Mutations in a nanobody against a bacterial DUF503 protein

The target is a DUF503 domain-containing protein from bacteria, possibly a single domain of it.

Target sequence: MPAHCGVMTIELRFPEAQTLKDKRQVLHSLLDRLAARFNLSVAETDGNDLHQRAAIALACVANSPEHCREVLDKALALVESEPRAMVLSVEKEVG

Starting nanobody, numbered sequentially along the chain: QVQLVESGGGLVQAGGSLRLSCAASGNILSLNVVGWYRQTPGSQRELVATILRDRKTGAGNTNYVDSVKGRFTISGDNAKNTVYLQMSSLKPEDTAVYYCNLIQYDSDESKRYDYWGQGTQVTVSS

Folding the sequences together gives this model.
């Protein structure tokens, strides 16, 4: 059975963060929750020096593209349920 | 398509309680996030509380901003397609227009749908 890969990039804003430390507390909590809930690789990919912005990438491997999409959508829903972060954009590609 | 109708707003004295309702009609998908937002004049709309619903797994996780933790409770009634925000120990700072937002995910079509209600005014007097 062929393997399928899904990748999703999310741009985030942290409207109440006053310092980089404030942002990183929220961001790292979010990345930890994503990694604990889902079989995903997660990483911060941009905005490391910005106190109110970040970009994260999530990747999954599954035996169907439908399963990749389902996992990525559940992960996105978790991110969108976080009140201290706002989703600005989402890019998703599943092969 | 989905429509959202908020109700339950009004004028209340500080320390009082209100329950807001967000009734959804139309095709509601199994994976969705409902959020209550609030907005005061001159400010950006802020998220107050969310409930993530995944009917296929039974998940129903809730999250709150710190300023309302312990005072507000978000809950859902799937039979009525309605989400509630129970607001207690209200403060004048809670005065705002409250909006219901529903985001739902169709993984088969790779689509995400975002819907908003018209809002309901909450006014907390001292």
């Amino acid at each position: 059975m062929p393997a399928h890969c899904g990748v999703m990039t999310i741009e985030l804003r942290f409207p109440e963060a006053q310092t980089l430390k404030d942002k990183r507390q929220v961001l790292h909590s979010l990345l930890d929750r994503l990694a604990a809930r889902f079989n995903l690789s997660v990483a911060e990919t941009d905005g490391n020096d910005l106190h109110q912005r970040a970009a994260i990438a999530l990747a999954c491997v599954a035996n169907s593209p439908e399963h990749c999409r389902e996992v990525l959508d559940k992960a996105l829903a978790l991110v969108e349920s976080e009140p201290r972060a706002m989703v600005l954009s989402v890019e998703k590609e599943v092969g | 398509q989905v429509q959202l109708v908020e109700s339950g707003g009004g004028l209340v004295q500080a320390g009082g309680s209100l329950r807001l309702s967000c009734a959804a009609s139309g095709n509601i998908l199994s994976l969705n996030v409902v959020g209550w937002y609030r907005q005061t004049p001159g400010s950006q709309r802020e998220l107050v509380a969310t409930i993530l619903r995944d009917r296929k797994t039974g998940a129903g996780n809730t999250n709150y901003v710190d300023s309302v933790k312990g005072r507000f409770t978000i809950s859902g009634d799937n039979a009525k397609n309605t989400v509630y925000l129970q607001m207690s120990s209200l403060k004048p700072e809670d005065t705002a227009v409250y909006y219901c937002n529903l985001i739902q995910y169709d993984s088969d079509e790779s689509k995400r749908y975002d819907y908003w209600g018209q809002g309901t005014q909450v006014t907390v007097s001292s």

However plausible they look, the structures and binding effects described here are all computed, not measured.

The first design is K56→D + S110→N. The nanobody's K56, in CDR2, has no steady partner on the target, and its S110, in CDR3, only grazes target R69. The design is predicted to bind more tightly and becomes the parent sequence, the one that further mutations are made on and compared with. D56 forms a salt bridge with target K74, while N110 lies against R69 and hydrogen-bonds to target K92. Nanobody I103 loosens its contact with target E80. Reversing a charge near a lysine and adding a longer-reaching amide could each help, and their effects cannot be separated.

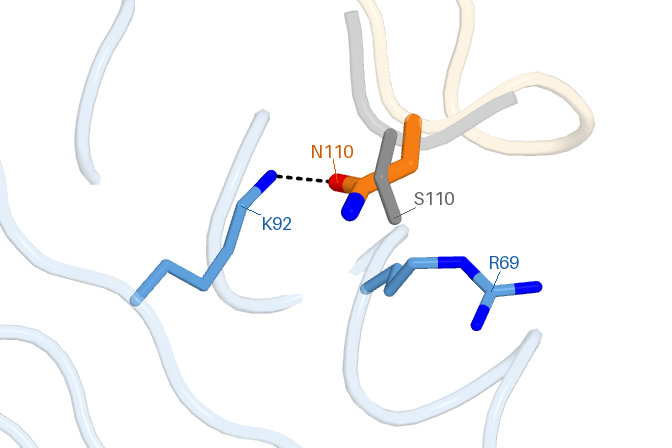
S110→N with target R69 and K92; in the close-ups the old side chain is gray, the new one orange and the target's residues blue. Each close-up shows one of several predicted models, with close polar atoms joined by dashes; a bond that most other predictions lack is treated as absent in the text.

Next is V33→A + D54→S. V33, in CDR1, rests on A77 and S81 of a target helix, and D54, in CDR2, is salt-bridged to target K74. Predicted binding is much weaker, and the nanobody cannot be placed reliably on the target. Alanine probably leaves a gap over the small helix residues, while serine gives up the charge that complements the lysine. Either could account for the loss.

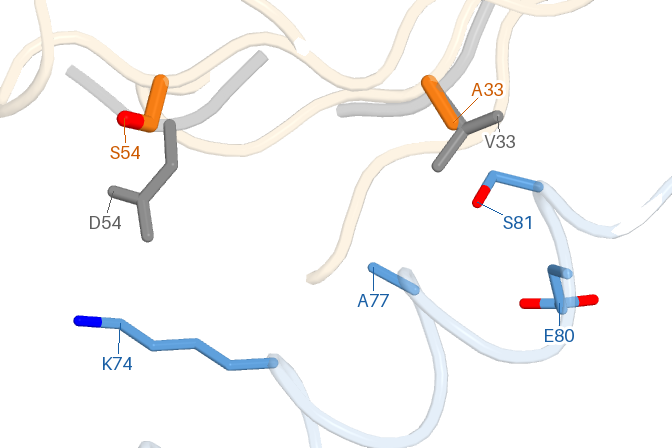
V33→A + D54→S laid onto the parent's pose, with target K74, A77, E80 and S81.

L52→T + D56→Y alters two CDR2 residues. L52 covers target A77, L78 and S81, and D56 pairs with target K74. This design is predicted to bind far more weakly than the parent sequence. T52 only skims A77 and S81 and no longer reaches L78, and Y56 finds no lasting contact. Framework residue N63 gains a hydrogen bond to target S81, and framework E46 is no longer close to the like-charged target E16. These gains seem too small to offset the loss of both hydrophobic cover and a salt bridge.

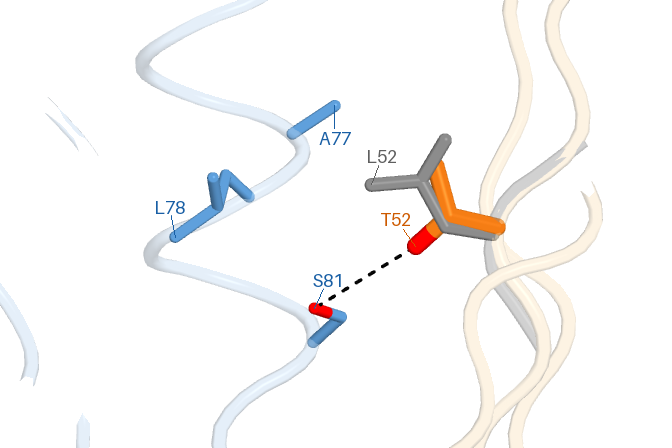
L52→T with target A77, L78 and S81.

In L52→V + I103→Y, the leucine over target A77, L78 and S81 is shortened, and a CDR3 isoleucine that just brushes target E80 becomes aromatic. The pair is predicted to bind much more weakly, with no dependable binding geometry. Valine is hydrophobic but, like threonine, short and β-branched, so position 52 may need the reach of leucine. The tyrosine could also crowd the interface.

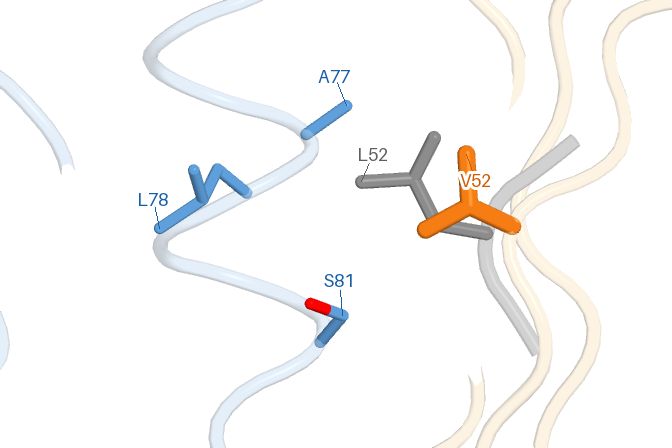
L52→V laid onto the parent's pose, with target A77, L78 and S81.

L31→V + Y105→R changes two residues that meet over the same helix. L31, in CDR1, contacts target D73, K74 and A77. Y105, in CDR3, lies across target D73, L76 and A77 and hydrogen-bonds to E80. Binding is predicted to be far weaker, and the complex is too uncertain for contacts to be read. Arginine might seem suited to the two acids, but it is probably a poor substitute for a ring over L76 and A77. Valine may also fall short of the surface that leucine covers.

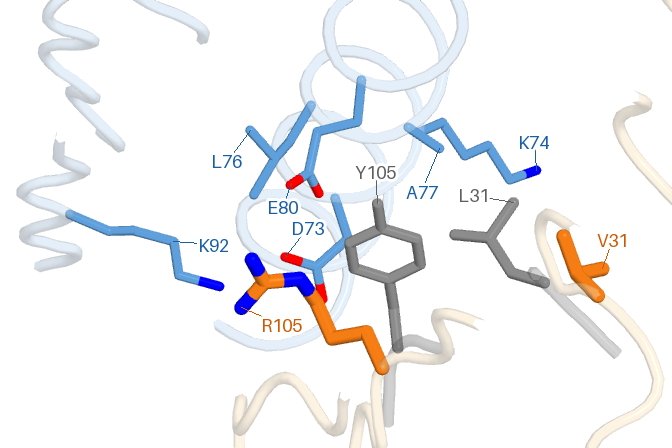
L31→V + Y105→R laid onto the parent's pose, with target D73, K74, L76, A77, E80 and K92.

The design S30→D + V34→M mutates two CDR1 residues, neither in regular contact with the target. It is predicted to bind much more weakly and does not settle into a credible complex. The contacts do not explain this. One possibility is that the added charge or bulk disturbs the loop that presents the neighboring L31 and V33.

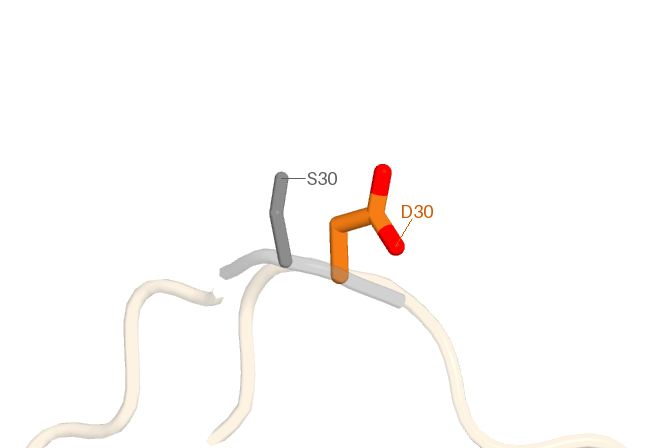
S30→D, with no target residue close enough to be drawn.

V33→P + S107→G replaces the valine on target A77 and S81 along with a well-connected CDR3 serine. S107 sits against target R69 and E70, makes a hydrogen bond involving backbone with R69, and makes another with target D73. The result is far weaker predicted binding, with the nanobody's position unresolved. Glycine has no hydroxyl to offer and makes the loop more flexible, while proline constrains the CDR1 backbone. Either could unseat the nanobody.

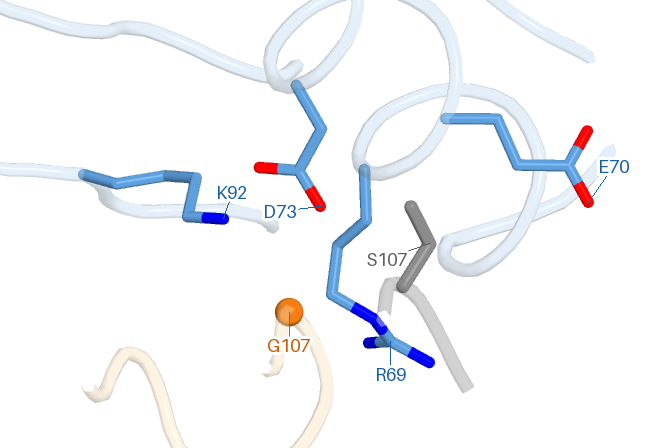
S107→G laid onto the parent's pose, with target R69, E70, D73 and K92.

I103→K + D108→S changes the charge of CDR3. I103 has only marginal contact with target E80, and D108 sits near target E70, an acid next to an acid. This design is predicted to bind more tightly and becomes the parent sequence, keeping D56 and N110. K103 lies against E80, although no salt bridge is seen, and S108 lightly touches target E66 and R69. A less negative loop probably suits a helix face carrying E66, E70, D73 and E80. The gain could come from either mutation or both.

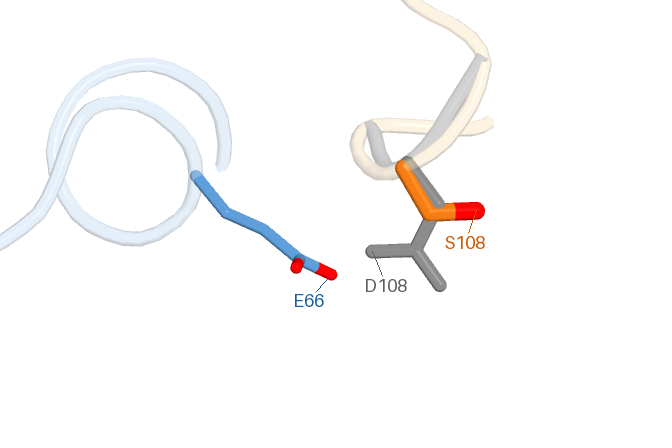
D108→S with target E66.

D106→N + R112→F removes two charges from CDR3. D106 grazes target D73, and R112 forms a salt bridge with target E80. The design is predicted to bind much more weakly than the new parent sequence, and no trustworthy arrangement emerges. Phenylalanine cannot pair with a glutamate, which is a likely cause, though D106 may also help to shape the loop.

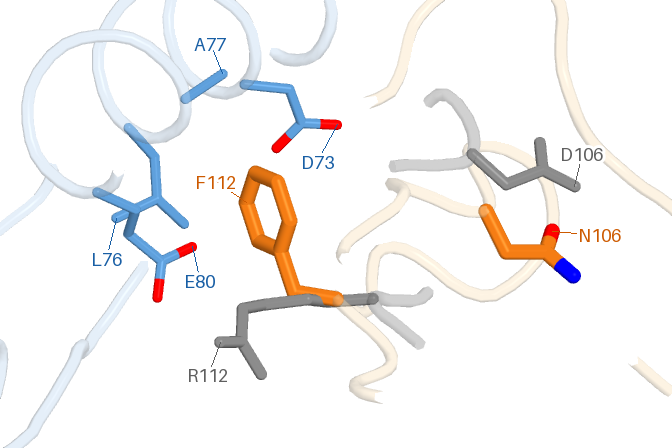
D106→N + R112→F laid onto the parent's pose, with target D73, L76, A77 and E80.

D106→K + S107→K puts lysines in place of the aspartate at the edge of target D73 and the serine hydrogen-bonded to target R69 and D73. Predicted binding weakens sharply. K106 holds no steady contact, and K107 only brushes target E66, R69, E70 and D73, with the serine's hydrogen bonds gone. Nanobody R112 gains some packing against target E80. Positive charge is evidently not enough on this acidic face, and position 107 probably needs a small polar residue that lets the loop lie close.

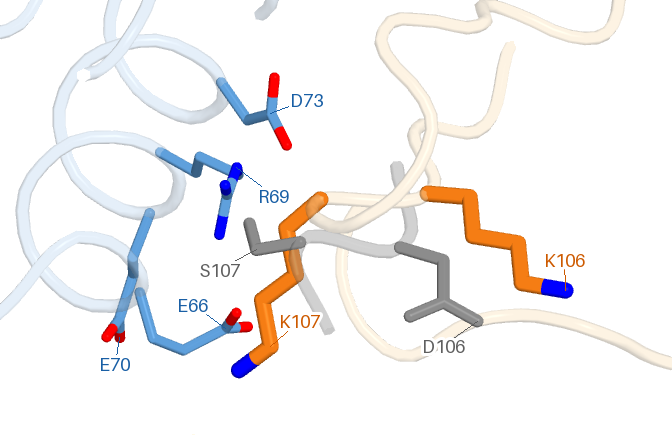
D106→K + S107→K with target E66, R69, E70 and D73.

The next design is Y105→D + N110→Q. In this parent, Y105 spans target D73, L76, A77 and E80 and retains its hydrogen bond to E80, while N110 contacts target R69 and hydrogen-bonds to K92. The design is predicted to bind far more weakly, and its docking is uncertain. Aspartate removes the ring and would put a negative charge between two target acids, making it the likelier cause. The longer glutamine may also miss K92.

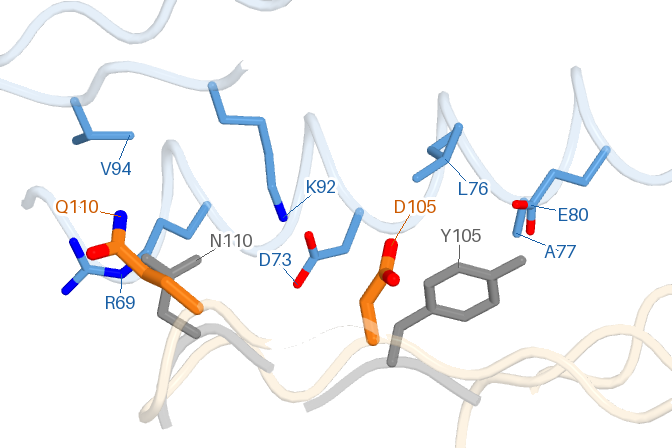
Y105→D + N110→Q with target R69, D73, L76, A77, E80, K92 and V94.

T57→N + Y105→R combines a change to a CDR2 threonine that has no stable target contact with replacement of the tyrosine spanning target D73 to E80. Much weaker binding is predicted, again without a reliable complex. R105 has now appeared in two weakened designs with different partner mutations. That points toward the loss of the tyrosine, though it does not isolate it.

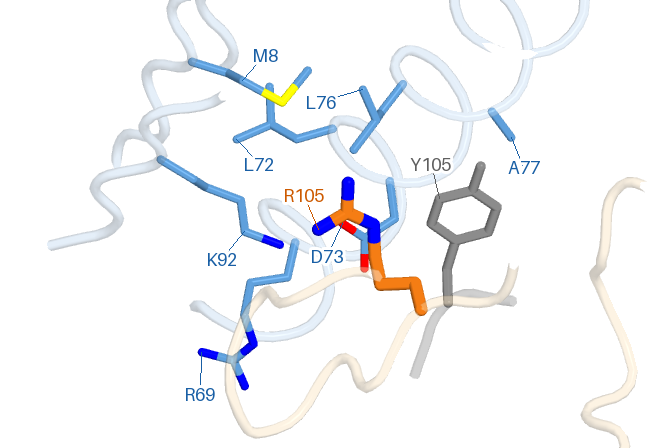
Y105→R laid onto the parent's pose, with target M8, R69, L72, D73, L76, A77 and K92.

L31→F + R112→P enlarges the leucine on target D73, K74 and A77 and replaces the arginine paired with target E80. This design is predicted to bind much more weakly, and the nanobody shifts on the target. F31 contacts K74 and A77, and P112 meets D73. Nanobody N61 and N63 hydrogen-bond to target R37 and R33 respectively, and nanobody D66 touches target R84. However, V33 leaves target S81, L52 leaves A77, and D54 loses its salt bridge with K74. The larger ring or the loss of the arginine may displace the nanobody, and the new contacts appear to be poor compensation.

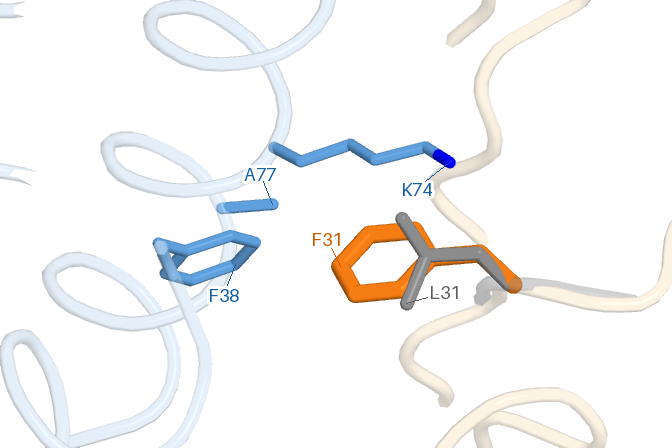
L31→F with the parent laid onto the new pose, showing target F38, K74 and A77.

T50→L + Y105→W introduces two larger hydrophobic side chains. T50, in CDR2, sits against target S81 and hydrogen-bonds to its backbone, and Y105 covers the helix while bonding to target E80. The predicted binding is far weaker, with no well-defined placement. Leucine cannot make the threonine's side-chain hydrogen bond, and tryptophan is wider than tyrosine and lacks its hydroxyl. Both sites may depend on a close fit and a well-placed hydroxyl.

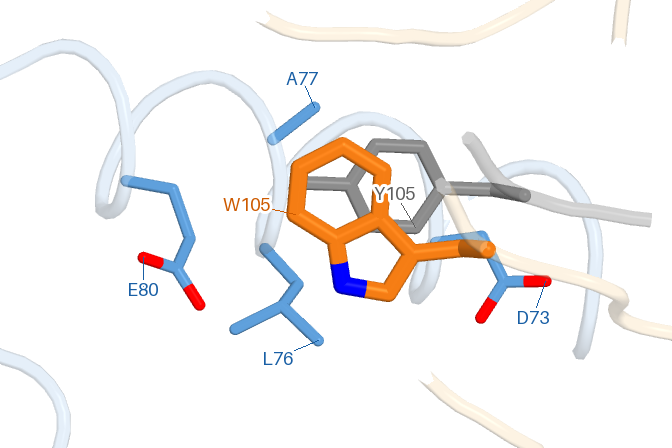
Y105→W with target D73, L76, A77 and E80.

D54→P + D56→P replaces two CDR2 acids. D54 is salt-bridged to target K74, which D56 only grazes in this parent. The design is predicted to bind much more weakly. The nanobody moves, neither proline keeps a target contact, and L31 comes away from target A77. The prolines remove the negative charge facing K74 and probably reshape the loop as well.

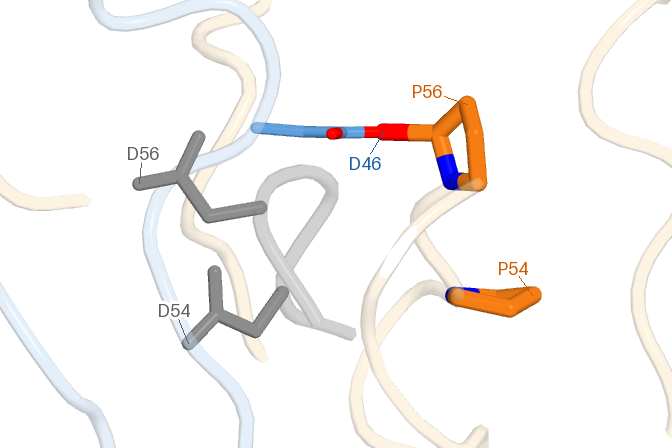
D54→P + D56→P with the parent laid onto the new pose, showing target D46.

D54→E + R112→K preserves the charges of the residues salt-bridged to target K74 and E80, respectively. It is predicted to bind about as tightly as the parent sequence, which is retained. K112 keeps the bridge to E80, whereas E54 lies against K74 without forming one. Set beside the uncharged replacements, this suggests that charge matters more at these positions than the exact side chain.

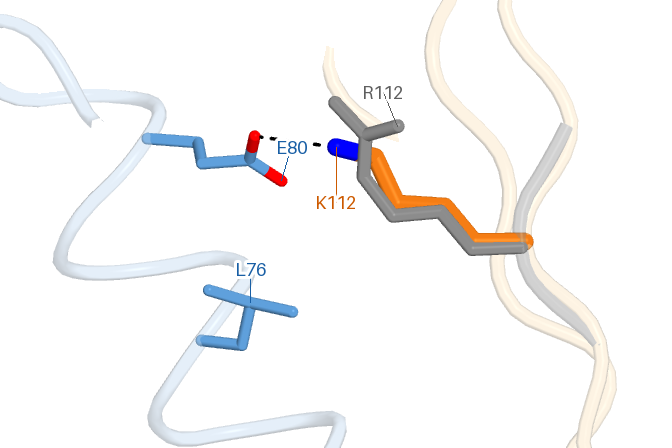
R112→K with target L76 and E80.

The best design overall is K56→D + I103→K + D108→S + S110→N. It is predicted to bind much more tightly than the starting nanobody, and its interface is modelled with confidence.

Final sequence: QVQLVESGGGLVQAGGSLRLSCAASGNILSLNVVGWYRQTPGSQRELVATILRDRDTGAGNTNYVDSVKGRFTISGDNAKNTVYLQMSSLKPEDTAVYYCNLKQYDSSENKRYDYWGQGTQVTVSS

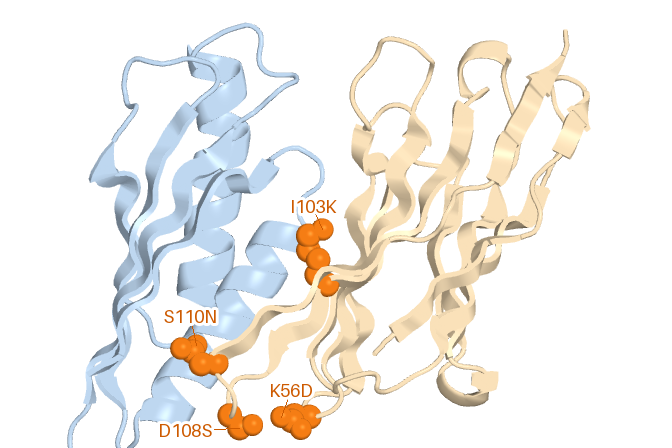
The final complex, with the target pale blue, the nanobody pale orange and the side chains that differ from the start as orange spheres.

The predictions favor a binder that fits closely along the target helix from E66 to S81, though the paired mutations leave each position's role an inference. The center, around target L76, A77 and L78, calls for nonpolar cover from leucines at nanobody positions 31 and 52, valine at 33 and tyrosine at 105, whose hydroxyl also reaches E80. Small polar residues suit the ends, with S107 at target R69 and D73 and T50 at the backbone of S81. Beyond them, N110 reaches target K92, and framework L47, N63 and V65 rest on target P83.

Around this core, the favored charges are acids at 54 and 56 near target K74, arginine or lysine at 112 and lysine at 103 near E80, and a neutral residue at 108 near E70. The predictions argue against resizing the central hydrophobic residues, replacing Y105, crowding lysines into 106 and 107, or putting prolines in the contact loops. Even CDR1 positions 30 and 34, which lack steady contact with the target, should not be assumed free to change.